# A nanobody against a PEGA domain-containing protein

The starting design is a nanobody (VHH) that lies against a PEGA domain-containing protein from Bacteroidia, using its framework as well as its CDR loops. Nothing here is measured in a lab: the structures and the effect of every swap are computed.

Target sequence: MKKLIFFFFAIISFTACGPHLYNTMSAGKDNASFIVVVTNGQSYADVSVIVDGESFPVEKVYKLKRIRKAHPISITPGKHDIKVVSGVNTLIEENIFIGLQETKKIVLQ

Starting nanobody: QVQLVESGGGLVQVGGSLRLSCVVSGSPSTIRNVGWYRQAPGKRREMVADIYTSNGKYYAGSVKGRFTISRDNAKKTSYLQMNNVKPEDTGVYYCRLLSRGTYWGQGTQVTVSS

The predicted pose of the binder on its target:
């Protein structure tokens, strides 16, 4: 049961248009793309996003309806190996492609 | 090759102020997306502040209102002004540059004495 839940998280990736605040503030010619982690269900503690082996702790995982409060993790455009962990548990593990200035929304359940 | 060097760390009393600098070399023209992170003993590295190309700024909740991030593109330098420092601000402070890749400095130690 838990394994199926983790795999379903990995499939849900919403498109390009990031939170209003981040689009406005990151406008420009940066070689940057963004990851935002939110939850649509339970609360999560001790969350980190691992991007190509580099860990980025998430201060707070906000509910999806409050996504504008979430601080995005800035990464380069292109292919990345993404892993989201909570403590010792791996919640999501996938390869992604992210376009220039695109925001990938990761929704934990 | 892009290199980042932090400076300005040291000992500071509770309630005091300190200004950190991050000098970027090897960048072709301007510095853009720069972040400051910190790592306290026994804790994970955490984001403190970001500055974007648009000059927009973001602060972690724990430092909002006390710290100010800025950038001087002519000097290829980012600054972190730390005011009203608290014991929990103790740690190694790193700057991060997002450019063609991700680059980190070596870090500068900040110790807040009570």
């Amino acid at each position: 049961m838990k394994k199926l839940i983790f795999f379903f998280f990995a499939i849900i990736s919403f498109t390009a248009c990031g939170p209003h605040l981040y689009n406005t503030m990151s406008a420009g010619k940066d070689n940057a793309s963004f990851i935002v982690v939110v939850t649509n269900g339970q609360s999560y503690a001790d969350v980190s996003v691992i991007v190509d082996g580099e860990s980025f702790p998430v201060e707070k995982v906000y509910k999806l309806k409050r996504i504008r409060k979430a601080h995005p993790i800035s990464i380069t455009p292109g292919k990345h190996d993404i892993k989201v962990v909570s403590g010792v548990n791996t919640l999501i593990e996938e390869n992604i492609f992210i376009g220039l200035q695109e925001t990938k929304k990761i929704v934990l359940q | 090759q892009v290199q980042l060097v932090e400076s300005g760390g040291g000992l500071v009393q509770v309630g005091g102020s300190l200004r950190l600098s991050c000098v970027v070399s090897g960048s072709p023209s301007t510095i853009r997306n720069v972040g400051w992170y910190r790592q306290a003993p026994g804790k994970r590295r955490e984001m403190v502040a970001d500055i974007y190309t648009s000059n927009g700024k973001y602060y972690a909740g724990s430092v909002k209102g006390r710290f100010t991030i800025s950038r001087d593109n002519a000097k290829k330098t980012s600054y972190l002004q730390m005011n009203n420092v608290k014991p929990e601000d103790t740690g190694v402070y790193y700057c991060r540059l997002l450019s063609r890749g991700t680059y980190w400095g070596q870090g500068t130690q900040v110790t807040v004495s009570s």

Numbering is sequential along each chain, not by an antibody scheme. CDR1 and CDR2 meet the target loop running from Met25 to Asp30, while CDR3 rests on the target's Phe56, Ser74 and Ile75, all in strands. The binder's Met47, Asp50 and Tyr58 gather around target His71, and its framework residues Arg44 and Arg45 form salt bridges with target Asp46 and Glu54. Each round makes one swap in the baseline, the best nanobody so far.

## Around target Ser74 and His71

Round 1 makes the CDR1 swap N33K, where Asn33 only grazes target Asp30 and Ser74. The calculation disfavors it. No reliable pose emerges, so we can only infer that a long, charged side chain fits poorly here, despite the nearby aspartate.

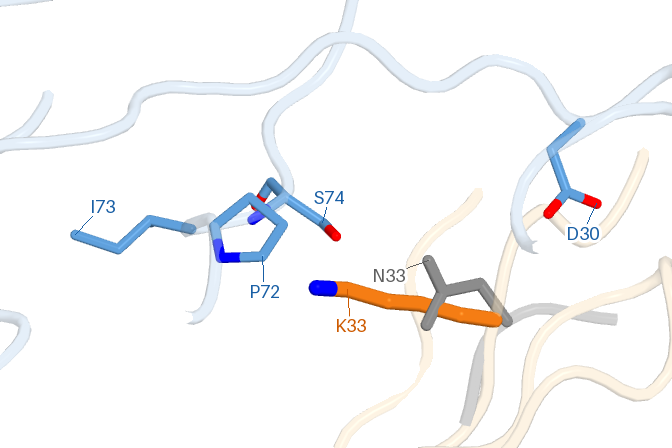
N33K laid onto the earlier pose, with the old side chain gray, the new one orange, and target Asp30, Pro72, Ile73 and Ser74 blue. The close-ups each come from a single predicted structure, whose polar contacts are dashed; the text counts only contacts that most of the models share.

Round 2 tries L98V in CDR3, shortening a leucine that rests on target Ala32, Ser74, Ile75 and Thr76. Predicted binding is weaker. The variant cannot be placed with confidence, and this baseline may depend on leucine's reach.

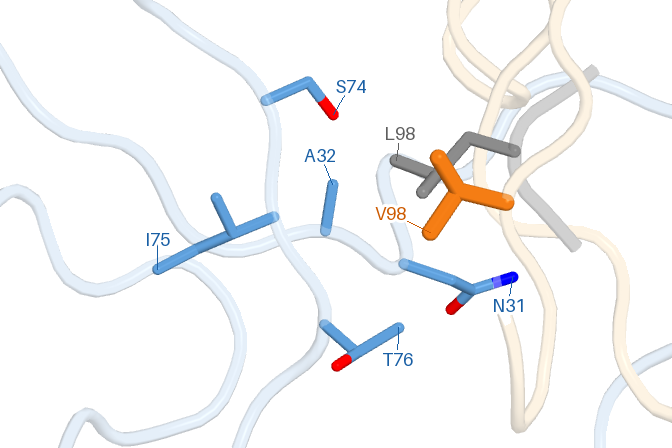
L98V beside target Ala32, Ser74, Ile75 and Thr76.

Round 3 brings D50S to CDR2, where Asp50 lies against target His71 and hydrogen-bonds to it. The swap is computed to be unfavorable. The pose becomes uncertain, perhaps because serine is too short to replace the carboxylate as a partner for histidine.

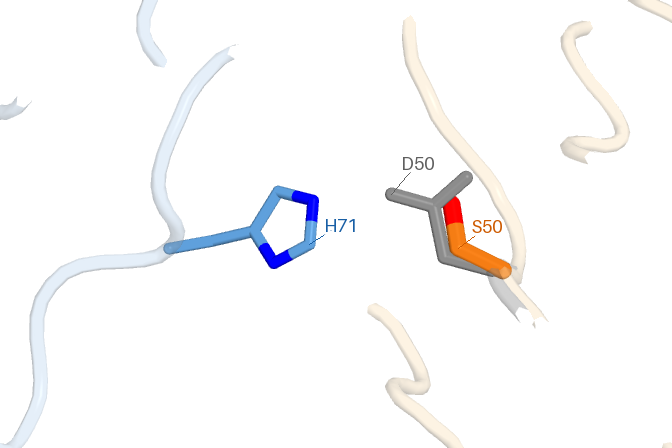
D50S laid onto the earlier pose, beside target His71.

Round 4 tests N33I, again replacing the asparagine that brushes target Asp30 and Ser74. It is predicted to boost binding greatly and becomes the baseline. Ile33 settles against both residues, and the backbone of binder Gly61 gains a hydrogen bond to target Glu59. A branched, nonpolar side chain probably fills space that asparagine leaves open; even polar target residues offer carbon atoms to lean on.

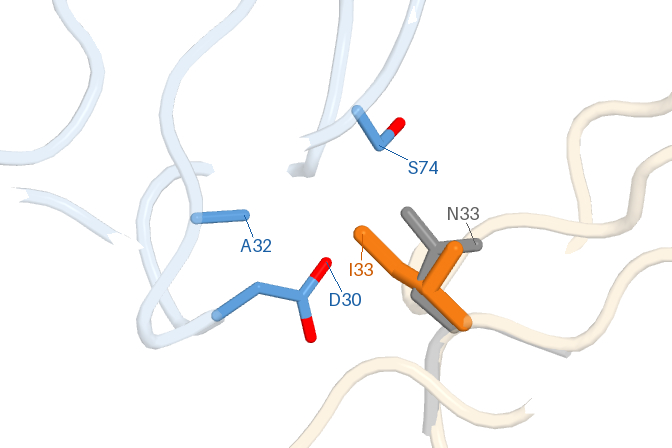
N33I with target Asp30, Ala32 and Ser74.

## The aromatic side chains of CDR2

Round 5, Y58F, removes the hydroxyl from a tyrosine that leans on target His71. The calculation strongly disfavors the change. Phe58 now meets target Ile50, Ser55 and Val85, a different patch altogether. The hydroxyl may help hold the original orientation, although no hydrogen bond from it is evident.

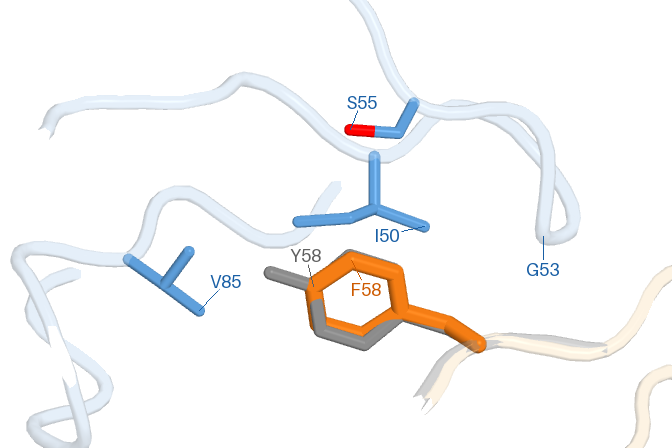
Y58F with the old binder laid onto the new pose, near target Ile50, Ser55 and Val85.

Round 6, Y52F, removes the hydroxyl from a tyrosine that touches target Phe34. Predicted binding is essentially unchanged, and the baseline keeps Tyr52. Phe52 contacts target Met25, Phe34 and Pro72, while binder Ile33 picks up target Phe34 and binder Tyr37 picks up target Phe56. The ring seems to matter more than its hydroxyl here.

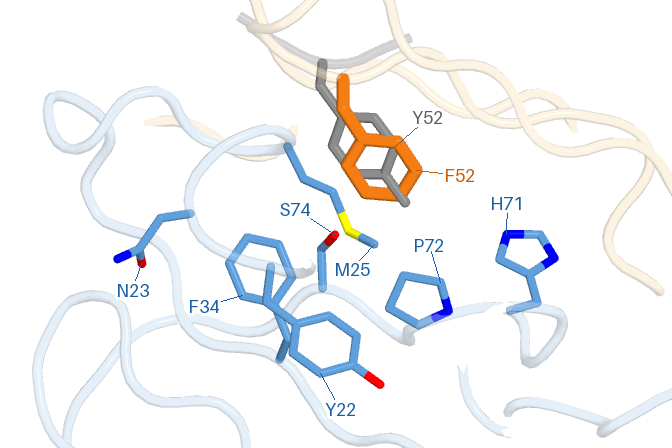
Y52F among target residues including Met25, Phe34 and Pro72.

## The target strands and the His71 loop

Round 7 makes R96L in CDR3. Arg96 lies against target Phe56 and hydrogen-bonds to the backbone of target Ser74. Predicted binding is far weaker, and no dependable pose remains. Leucine could contact an aromatic ring, but its side chain is shorter and cannot donate a hydrogen bond, which may explain the loss.

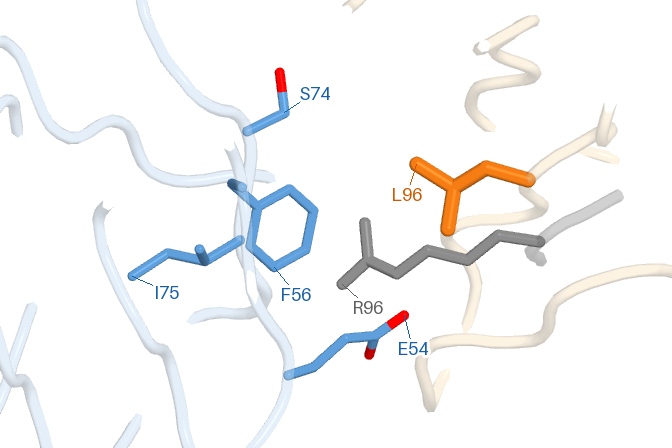
R96L near target Glu54, Phe56, Ser74 and Ile75.

Round 8 repeats D50S, now with Ile33 present and Asp50 still bonded to target His71. The swap is computed to be highly unfavorable. The binder again has no clear placement, suggesting that better packing in CDR1 cannot substitute for this aspartate.

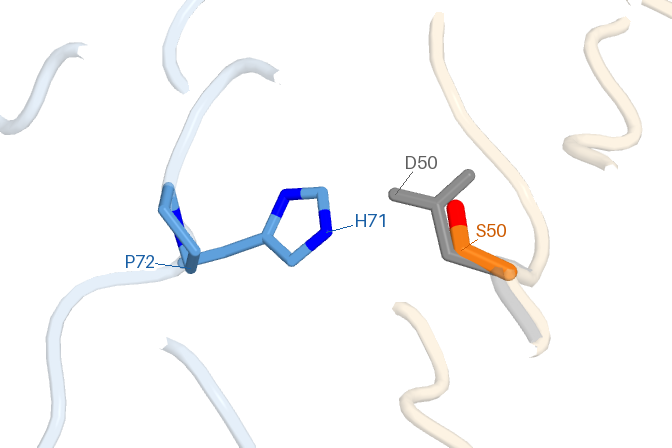
D50S laid onto the earlier pose, beside target His71 and Pro72.

Round 9 tries Y52D, exchanging the ring on target Phe34 for a small acid. This is predicted to diminish binding. Asp52 finds no lasting partner and the pose shifts. Since phenylalanine is tolerated here, the likely cost is lost aromatic packing.

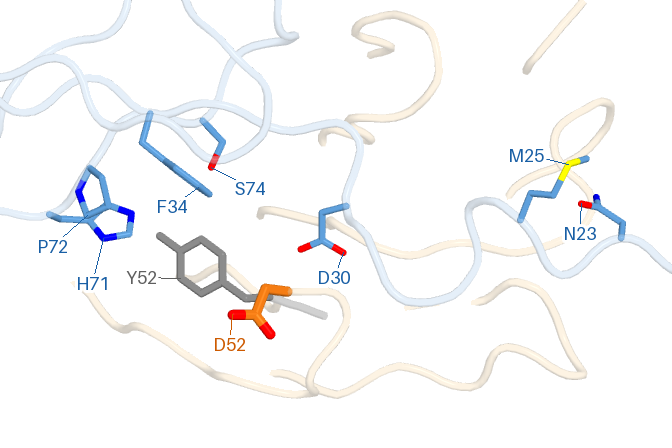
Y52D among target residues including Met25, Asp30, Phe34 and His71.

## Along the target's Met25 to Asn31 loop and nearby strands

Round 10 makes S99N in CDR3, where Ser99 now only skims target Asn31 and Thr76. The calculation favors it, and Asn99 joins Ile33 in the baseline. The new residue has no consistent contact with the target, so the contacts do not explain the gain.

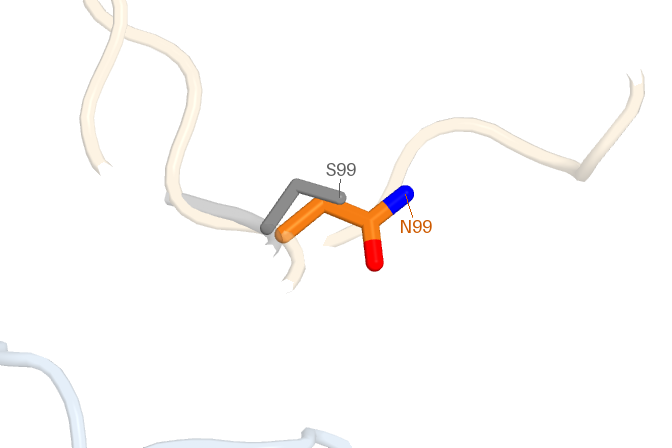
S99N, with no target residue close enough to be drawn.

Round 11 tests S54V in CDR2, replacing a serine that hydrogen-bonds to the backbone of target Met25. Predicted binding is much weaker. Val54 touches target Ala27 instead, and binder Tyr52 moves from target Phe34 to His71. Valine has no hydroxyl, and losing that anchor probably unsettles the loop.

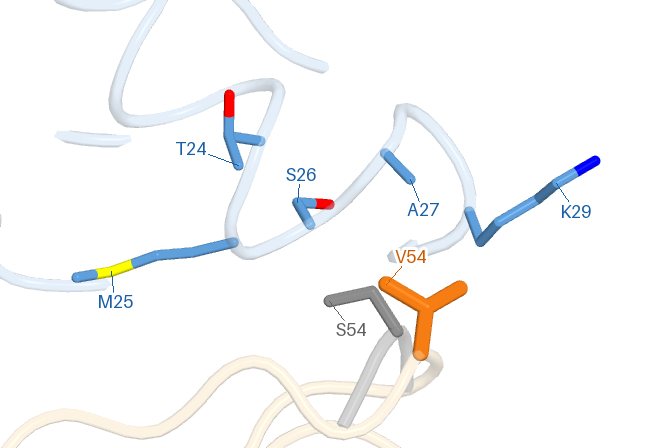
S54V beside target Met25, Ser26, Ala27 and Lys29.

Round 12, R96K, keeps the positive charge on the residue that meets target Phe56 and the backbone of target Ser74. The swap is strongly disfavored by the calculation. Lysine retains both interactions, so the contacts leave the loss unexplained. Taken with the leucine result, this may point to a need for arginine's flat guanidinium group.

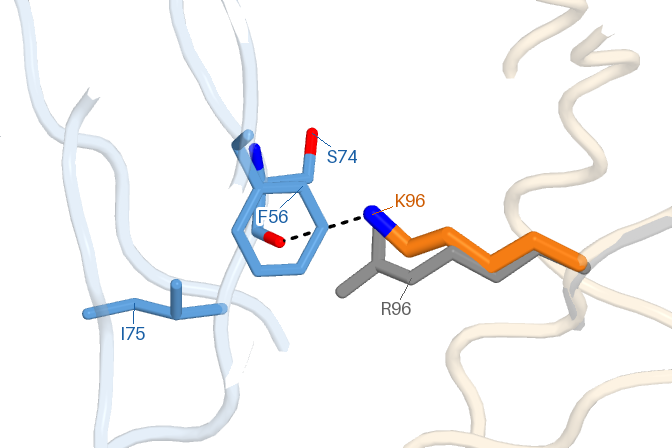
R96K with target Phe56, Ser74 and Ile75.

Round 13 tries S54D, putting an acid in place of the serine bonded to target Met25. It is predicted to diminish binding sharply. Asp54 holds no stable contact, binder Tyr52 loses target Ser26 and Phe34, and binder Tyr58 loses target Met25. Like valine, aspartate is larger than serine and lacks its hydroxyl donor, so this spot seems to need a small hydrogen-bonding side chain.

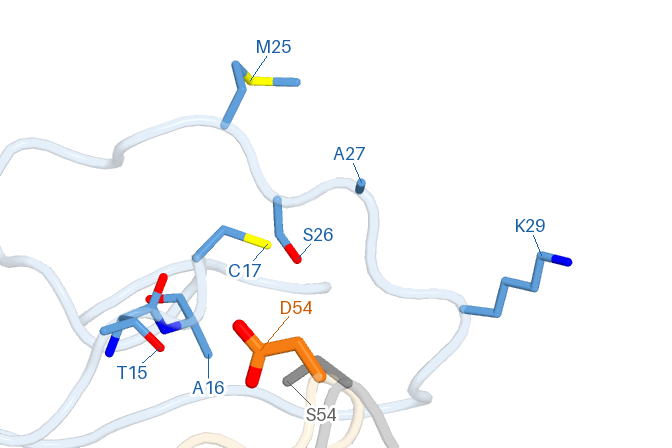
S54D near target residues including Met25, Ser26, Ala27 and Lys29.

## Facing target Asp30, Asn31 and His71

Round 14 makes I33Q, at an isoleucine that now rests on target Asp30 and Phe34. The change is computed to be unfavorable. Gln33 stays against target Asp30 and bonds to it through its own backbone, but no longer touches target Phe34. Binder Tyr52 trades target Ser26 for a hydrogen bond to target Ser74, and binder Tyr37 and Ser54 gain packing. These additions apparently do not repay the loss of isoleucine's nonpolar fit.

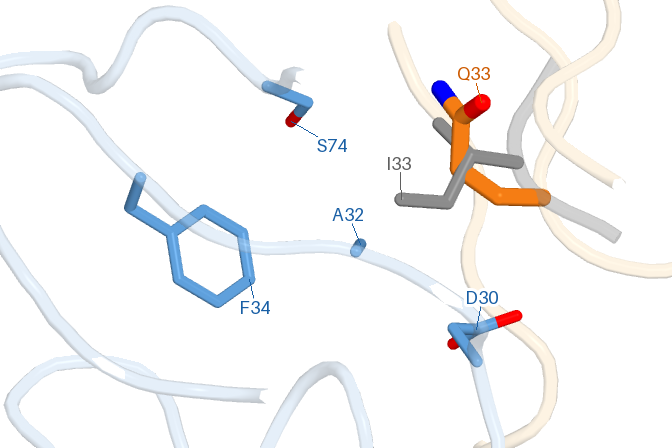
I33Q with target Asp30, Ala32, Phe34 and Ser74.

Round 15 tests D50N, turning the aspartate on target His71 into a neutral amide of similar size. Predicted binding is far weaker, with no trustworthy pose. Because serine and asparagine both fall short, the negative charge is probably what counts, more than length alone.

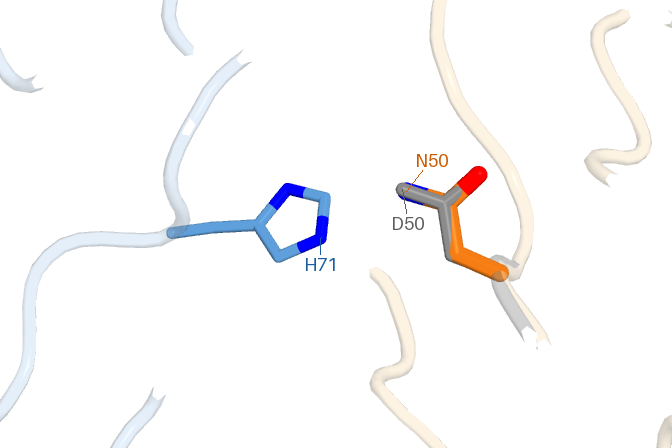
D50N laid onto the earlier pose, beside target His71.

Round 16 returns to L98V, with Leu98 now against target Ala32, Ser74 and Ile75. The swap is predicted to boost binding and enters the baseline. Val98 keeps target Ala32 and Ser74, binder Asn99 hydrogen-bonds to target Asn31, and binder Arg100 pairs with that same residue backbone to backbone. Binder Tyr37 also gains target Phe56.

The same swap is disfavored in round 2, before Ile33 and Asn99 are present. In their company a shorter side chain may let CDR3 settle closer to the target, though neither can be singled out as the cause.

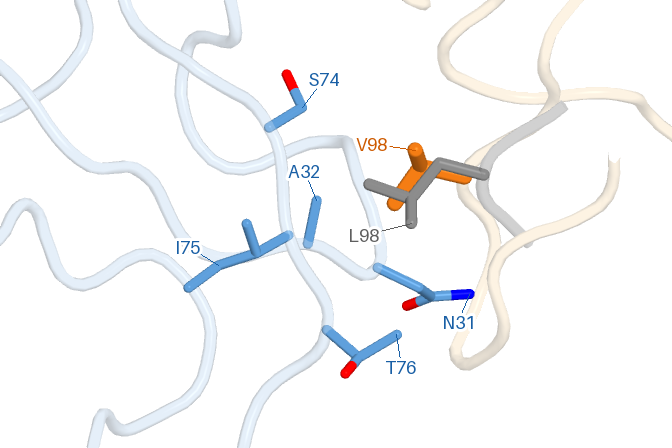
L98V beside target Asn31, Ala32, Ser74 and Ile75.

Round 17 makes T53E in CDR2. Thr53 touches target Lys29 and hydrogen-bonds to target Asp30 through both backbone and side chain. The calculation strongly disfavors the swap. Glu53 bonds to the backbone of target Gly28 but presses its negative charge close to target Asp30, so repulsion likely replaces the old hydrogen bonds. Binder Tyr52 also shifts from target Asn23 and Ser26 to Pro72, and binder Tyr58 loses target Met25.

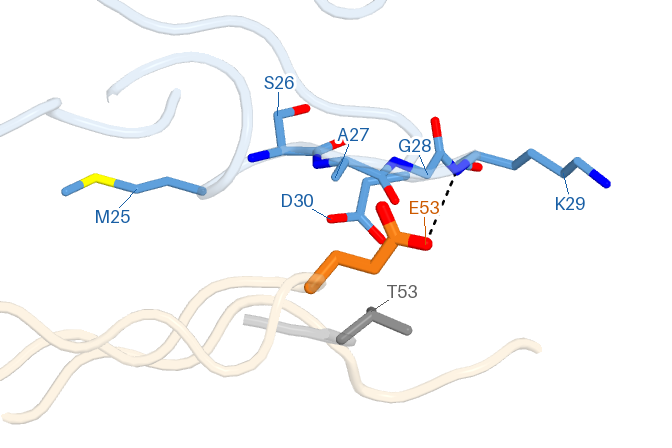
T53E beside target residues including Gly28, Lys29 and Asp30.

Round 18 tries N99Y, at the asparagine now hydrogen-bonded to target Asn31. Predicted binding is much weaker. Tyr99 makes no persistent contact, binder Ile33 loses target Ser74, and binder Tyr52 again leaves target Asn23 and Ser26 for Pro72. The bulky ring may be unable to take over the amide's role, disturbing the other loops as well.

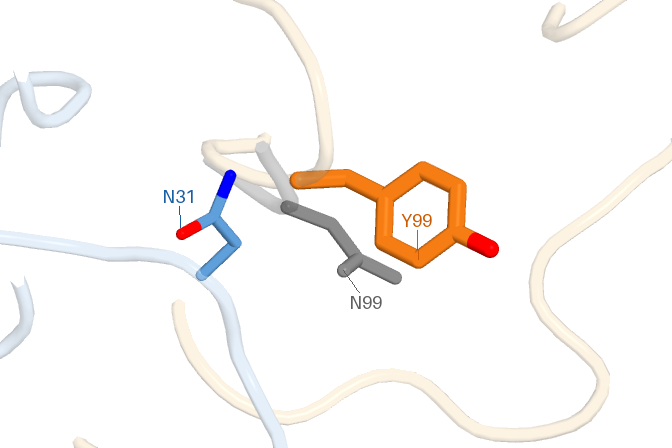
N99Y near target Asn31.

## The interface as a whole

The best design overall comes from round 16 and carries N33I, L98V and S99N. Its predicted binding is far stronger than that of the starting nanobody, and its interface is modelled with confidence.

Final nanobody: QVQLVESGGGLVQVGGSLRLSCVVSGSPSTIRIVGWYRQAPGKRREMVADIYTSNGKYYAGSVKGRFTISRDNAKKTSYLQMNNVKPEDTGVYYCRLVNRGTYWGQGTQVTVSS

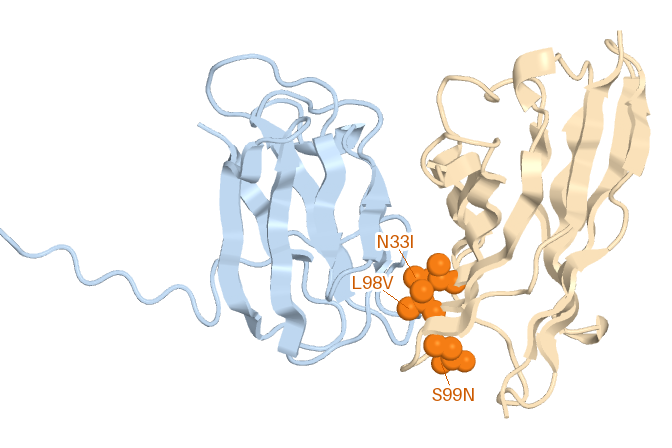
The whole final complex, with the target pale blue, the binder pale orange, and the side chains from N33I, L98V and S99N as orange spheres.

The predictions favor a binder with nonpolar, branched isoleucine at position 33, against target Asp30, Phe34 and Ser74. In CDR3 they favor arginine at 96, spanning target Phe56 and Ser74, and asparagine at 99, facing target Asn31. Valine at 98 is preferred only in the design that already has Ile33 and Asn99. The binder's Arg44 and Trp104, never varied, extend the interface to target Asp46 and Glu54.

In CDR2, the predictions favor an aromatic ring at 52 for target Phe34, small hydroxyl side chains at 53 and 54 for target Asp30 and Met25, and tyrosine at 58 beside target His71. They also favor keeping aspartate at 50, although its contact with target His71 is not evident in the final model.

The changes to avoid, by these predictions, are long polar side chains at binder position 33, acids at 52 to 54, valine at 54 and a bulky ring at 99. Close chemical relatives also call for care, since D50N, Y58F and R96K each greatly weaken predicted binding.